Fitting a minibinder to a helix of a putative Ntn-hydrolase

The surface covered by this binder was mostly one face of a helix, with aromatic and aliphatic side chains along the middle and positively charged ones toward either end. It belonged to a putative Ntn-hydrolase superfamily protein from Alphaproteobacteria.

The target sequence: MSSITRIAPPTHPRTDFAYETECKEVLAPQLSGLLEAAESAGWDRRKAAYTIMFLAAKELSDKKEGSS

The starting minibinder, 89 residues long: SPLMRLKERIHRLLMRGDATRREVRRAVRAVRRAARRAARNPGRVSRTTIALLKIAYEMARFLREDAGRADEFEEAMEEMAALLKELEQ

Here is the predicted structure of the unmutated complex.
């Protein structure tokens, strides 16, 4: 499984629609690997995915401070 | 914050896996209220808040599916989707 420290940097400016596509391509294998590891450890994969989605929302909320 | 607390409530229901129709209805209606509130003052809604609303919408959608109620509350879900699309303009 790939380490999360091996995330490629962006090659498109943040305003380019290709930035979003590139971000998905770079992060998707890391997310799949995390879900595989959770499942191997005995977690229900669907519930792990729900939890990752919730945790991502929490990171967004914490960084914005006072937005939620 | 109210929106984050709402997402926490929905997450707990998803982890239980046995949400009742009433619990699903309350969650759907709460997300719709948050979307309507944002739509009343769209110029004051940050892009991060729009993203958080979209996540709440998806969590409500998954809650319906997980509870076996994907064809219930469709009008509310459609209204929320339309409001979010308007906010993204």
């Amino acid at each position: 499984m790939s380490s999360i420290t091996r995330i490629a940097p962006p090659t498109h400016p943040r305003t380019d629609f290709a930035y979003e596509t590139e971000c998905k391509e770079v992060l998707a294998p890391q997310l799949s690997g995390l879900l595989e590891a959770a499942e191997s450890a005995g977690w229900d994969r669907r519930k792990a995915a729900y939890t990752i989605m919730f945790l991502a929302a929490k990171e967004l909320s914490d960084k914005k401070e006072g937005s939620s | 914050s109210p929106l984050m607390r709402l997402k926490e409530r929905i997450h707990r229901l998803l982890m239980r896996g046995d949400a009742t129709r009433r619990e699903v209805r309350r969650a759907v209606r709460a997300v719709r209220r948050a979307a309507r509130r944002a739509a009343r003052n769209p110029g004051r809604v940050s892009r991060t808040t729009i993203a958080l609303l979209k996540i709440a919408y998806e969590m409500a959608r998954f809650l319906r599916e997980d509870a076996g109620r994907a064809d219930e509350f469709e009008e509310a879900m459609e209204e929320m989707a339309a409001l979010l699309k308007e906010l993204e303009q």

The binder laid its first and third helices along this face, around target residues Tyr50, Met53, Phe54 and Ala57. A script introduced mutations one at a time, and each variant was compared with the incumbent, the best design up to that point. All structures and outcomes here came from computational prediction, and none was confirmed by experiment.

S1N left predicted binding essentially unchanged. Ser1, at the tip of the binder's N-terminal loop, had shared a backbone hydrogen bond with target Ser68, whereas Asn1 found no lasting partner. The hydrogen bond from binder Thr49 to target Lys64 also disappeared, suggesting that neither link mattered much. The starting design remained the incumbent.

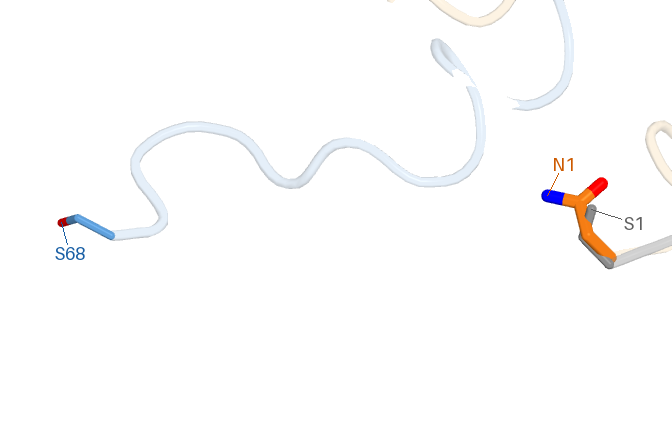
S1N, with the old side chain in gray, the new one in orange and target Ser68 in blue. Here and below, any dashes link polar atoms that lie close in one sampled model; a bond that most other predictions lack is treated as absent in the text.

D66W ranked worse. Asp66, on the binder's third helix, had formed a salt bridge with target Arg46, and with tryptophan there the binder could not be placed reliably. Trading a small, complementary charge for a bulky neutral ring was a plausible cause.

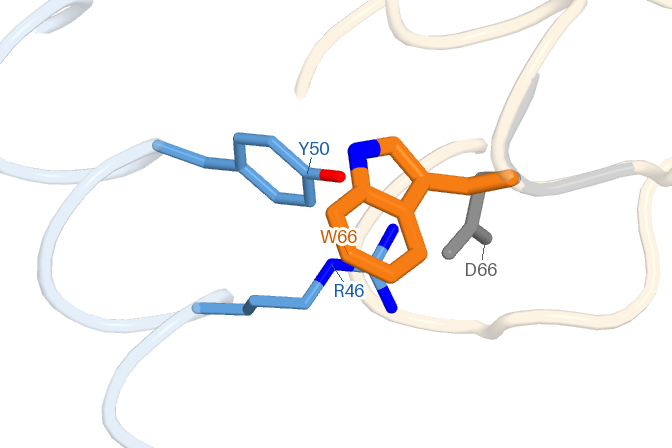
D66W laid onto the earlier design's pose, beside target Arg46 and Tyr50.

L52D reduced predicted binding. Leu52, also on the binder's third helix, had rested against target Ala57, Leu60 and Ser61, and the variant had no dependable docked arrangement. Aspartate probably suited this largely nonpolar patch poorly, since a charge is costly to pull out of water.

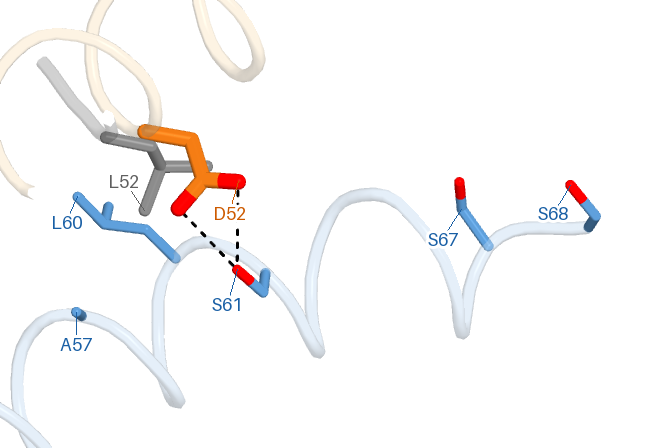
L52D with target Ala57, Leu60, Ser61, Ser67 and Ser68.

F62I ranked about level with the incumbent and was not kept. Binder Phe62 had leaned on target Tyr50 and Met53 from the third helix, and isoleucine reached the same residues. An aromatic ring appeared to be optional here.

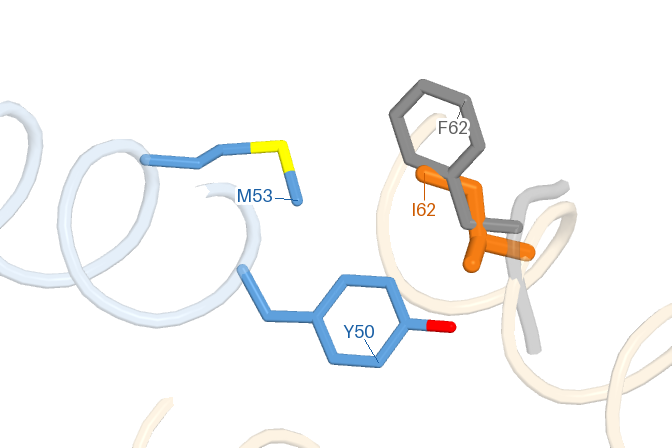
F62I beside target Tyr50 and Met53.

With F62V, predicted binding was again about the same. The smaller valine still met target Tyr50 but no longer reached Met53. That contact seemed dispensable, perhaps because binder Ile55 and Met59 also lay against Met53. Phe62 stayed in the design.

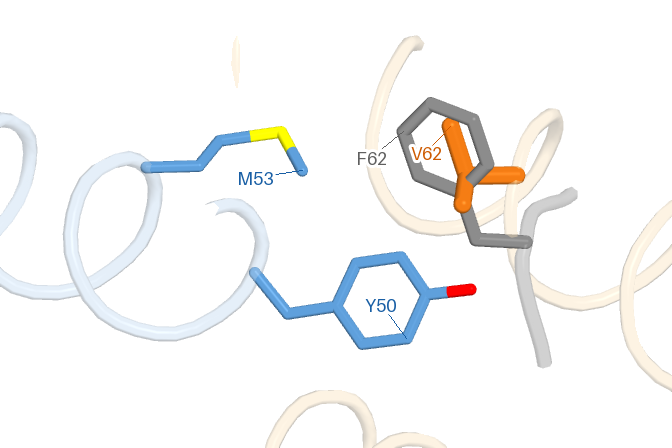
F62V beside target Tyr50 and Met53.

M59V underperformed in silico. Met59 had extended from the binder's third helix to target Met53 and Phe54, and the valine variant yielded only an uncertain complex. Valine is shorter and branches close to the backbone, so it may have lacked the reach and flexibility this central position needed.

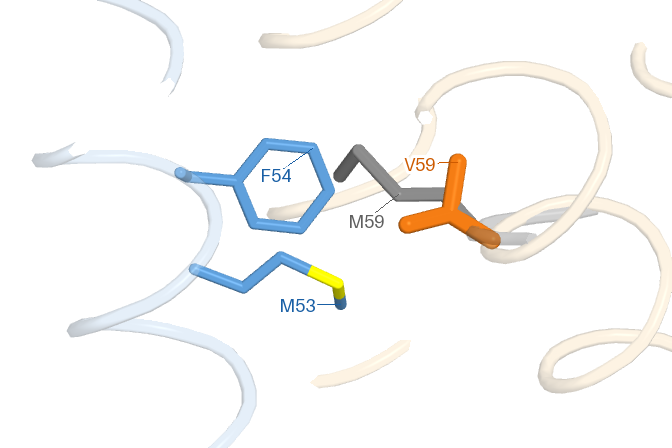
M59V with target Met53 and Phe54.

T49W made no appreciable difference to the ranking. Binder Thr49, near the start of the third helix, had hydrogen bonded to target Lys64, which the tryptophan only grazed. As with S1N, losing that bond carried little apparent cost, and the large ring offered no gain.

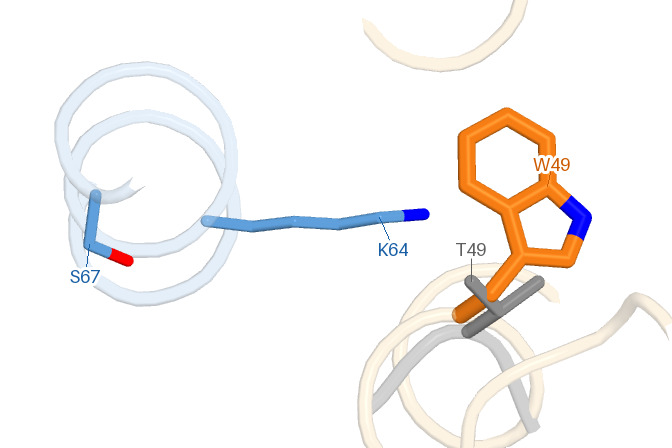
T49W near target Lys64 and Ser67.

Predicted binding was reduced by M15G. Met15, on the binder's first helix, had lain against target Lys47 and made a backbone hydrogen bond to it. The glycine variant did not settle convincingly on the target. Glycine both removes the side chain and tends to loosen a helix, and either effect could have been responsible.

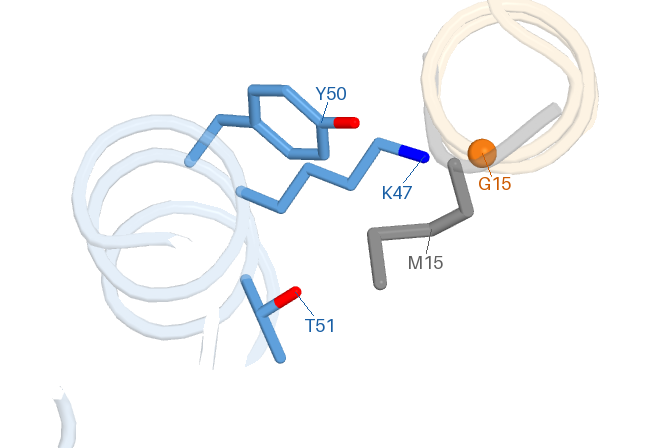
M15G with target Lys47, Tyr50 and Thr51.

S1Y ranked worse than the incumbent. Where binder Ser1 had made its backbone hydrogen bond to target Ser68, tyrosine left the whole placement in doubt. Asparagine had given up the same bond without penalty, so the contacts did not explain this result.

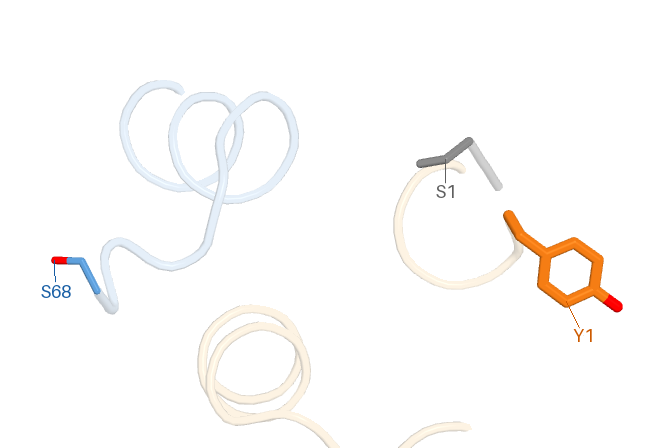
S1Y near target Ser68.

L52K underperformed in silico. With lysine replacing the binder leucine that had touched target Ala57, Leu60 and Ser61, no trustworthy complex emerged. Charges of both signs had now fared badly here, which pointed to a need for a nonpolar side chain.

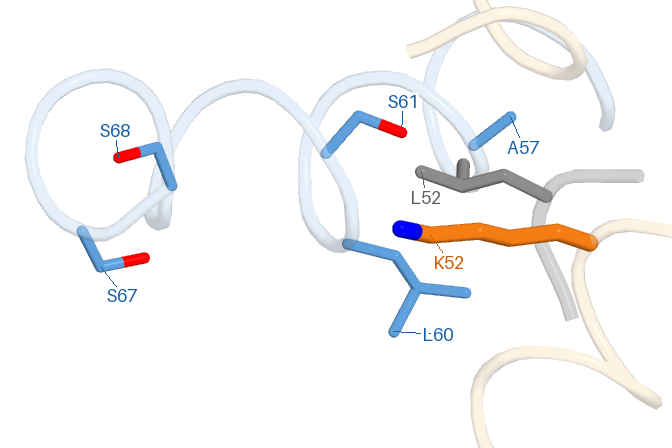
L52K with target Ala57, Leu60, Ser61, Ser67 and Ser68.

H11Y improved predicted binding and became the new incumbent. His11, on the binder's first helix, had nestled among target Tyr50, Thr51 and Phe54 while hydrogen bonding to Thr51. Tyrosine preserved all of this, although binder Met59 lost touch with target Phe54. With no new partners to account for the gain, one possibility was that the larger ring fitted the target's aromatic residues more snugly.

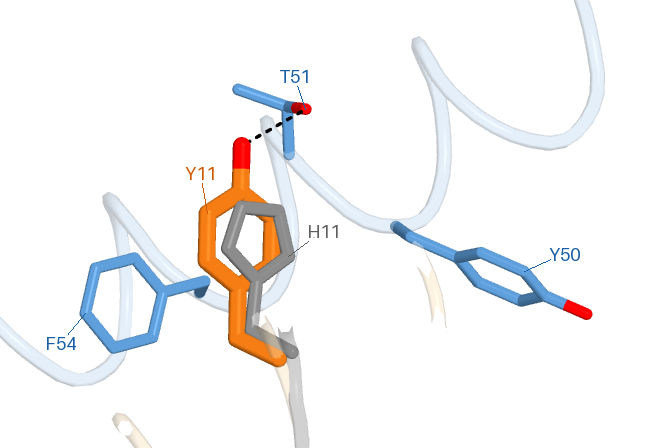
H11Y among target Tyr50, Thr51 and Phe54.

K7L ranked far better and was carried forward alongside H11Y. In the incumbent, Lys7 on the binder's first helix had touched target Ala57, whereas leucine sat against Phe54. Binder Leu52 meanwhile lost contact with target Leu60 and Ser61. The likely benefit was that a fully nonpolar side chain now covered the phenyl ring, with no charge to accommodate beside a hydrophobic surface.

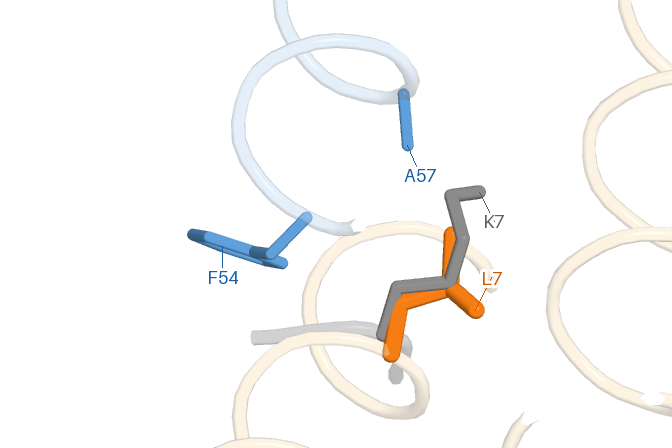
K7L beside target Phe54 and Ala57.

D66W, now made on the double mutant, reduced predicted binding. In this incumbent, binder Asp66 paired with target Arg46 and also touched and hydrogen bonded to Tyr50. Tryptophan lay against Arg46 and kept a hydrogen bond to Tyr50, but could not form the salt bridge. A setback on both backgrounds suggested that the charge pair was worth keeping.

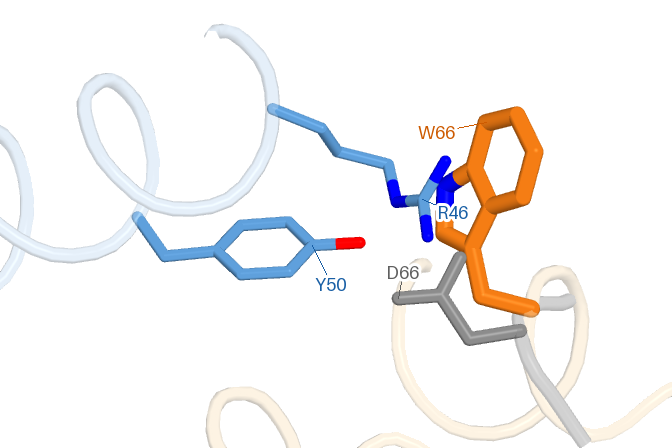
D66W beside target Arg46 and Tyr50.

Y11M ranked far worse. Methionine at this binder position still contacted target Tyr50, Thr51 and Phe54, but the hydrogen bond to Thr51 was gone. So was the flat, rigid ring that histidine and tyrosine shared, and either loss may have contributed.

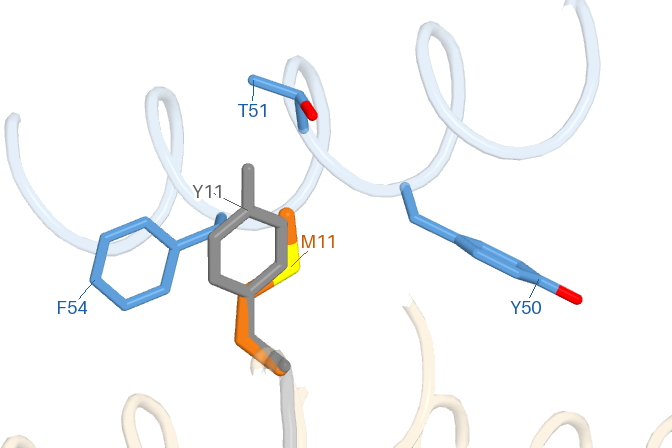
Y11M among target Tyr50, Thr51 and Phe54.

I55Y underperformed the incumbent in silico. Ile55, on the binder's third helix, had fitted against target Met53 and Ala57, and tyrosine spread further to include Ala56 and Leu60. Touching more of the target did not help, possibly because the larger, more polar side chain crowded a spot where the helices ran close together.

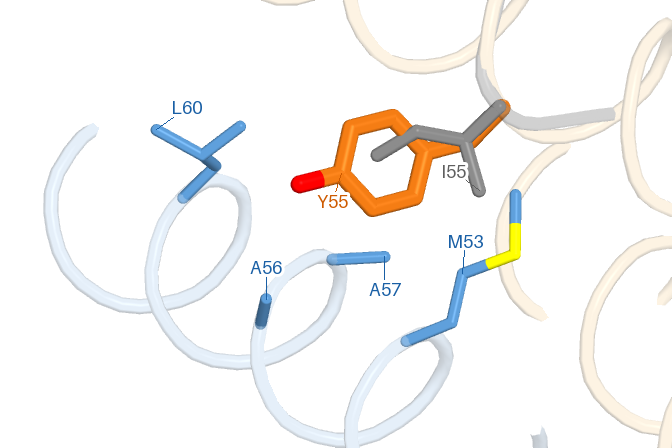
I55Y with target Met53, Ala56, Ala57 and Leu60.

L52F sharply reduced predicted binding. Binder Leu52 had been touching only target Ala57, and phenylalanine regained Leu60 and Ser61, but binder Leu7 came away from target Phe54. The ring may have shifted the binder enough to spoil a more valuable contact on the other helix. Together with the charged variants, this implied that size or shape mattered at position 52 as well as hydrophobicity.

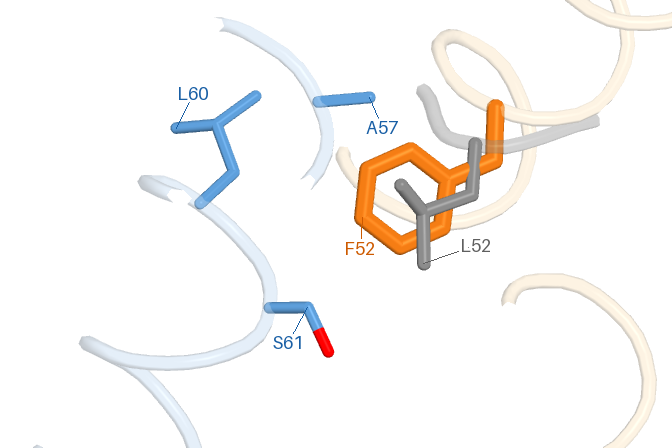
L52F with target Ala57, Leu60 and Ser61.

Y11I underperformed by a wide margin in silico. Isoleucine kept the binder in contact with target Tyr50 and Phe54 but lost Thr51 altogether, hydrogen bond included. Like methionine, it lacked both a ring and a good hydrogen bonding group, reinforcing the inference that nonpolar bulk alone was insufficient here.

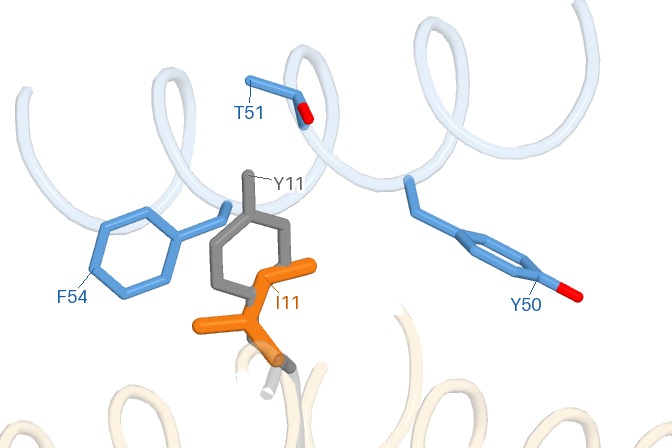
Y11I among target Tyr50, Thr51 and Phe54.

After L83M, predicted binding was effectively unchanged, and the incumbent stood. Position 83 lay on the binder's fourth helix, where neither leucine nor methionine made a persistent contact with the target. A conservative swap away from the interface would be expected to do little.

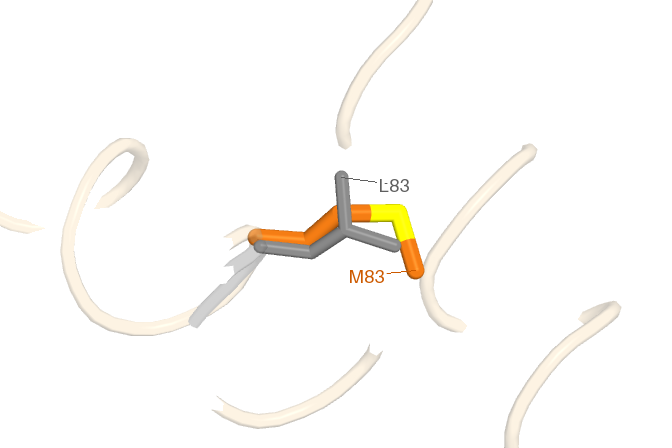
L83M, with no target residue close enough to be drawn.

The best design overall carried H11Y and K7L, both on the first helix, and ranked far better than the starting binder, with a confidently predicted interface.

Its sequence: SPLMRLLERIYRLLMRGDATRREVRRAVRAVRRAARRAARNPGRVSRTTIALLKIAYEMARFLREDAGRADEFEEAMEEMAALLKELEQ

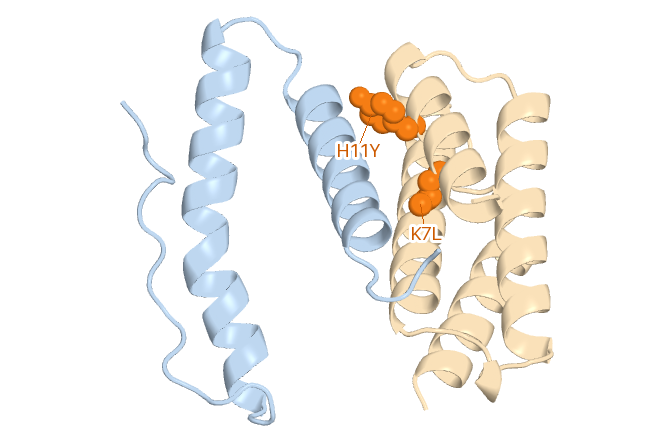
The whole final complex, with the target in pale blue, the binder in pale orange and the side chains changed by K7L and H11Y as orange spheres.

The predictions favored a binder whose first helix closely covered target Tyr50, Thr51 and Phe54. Binder position 11 did best with tyrosine, which combined an aromatic ring with a hydrogen bond to Thr51, and position 7 did much better with leucine than with lysine. Methionine was preferred over glycine at position 15, next to target Lys47. Binder Met4, Glu8 and Leu14 completed this side of the interface, though their importance went untested.

On the binder's third helix, the predictions favored nonpolar side chains of moderate size facing target Met53 and Ala57: leucine at 52, isoleucine at 55 and the longer, flexible methionine at 59. They also favored aspartate at 66 opposite target Arg46, which binder Glu65 engaged as well in the final model. Binder positions 49, 62 and 83 tolerated the replacements tried. The changes to avoid were a charge at 52, aromatic bulk at 52, 55 or 66, valine at 59, glycine at 15, tyrosine at the N-terminus, and a ringless, nonpolar side chain at 11.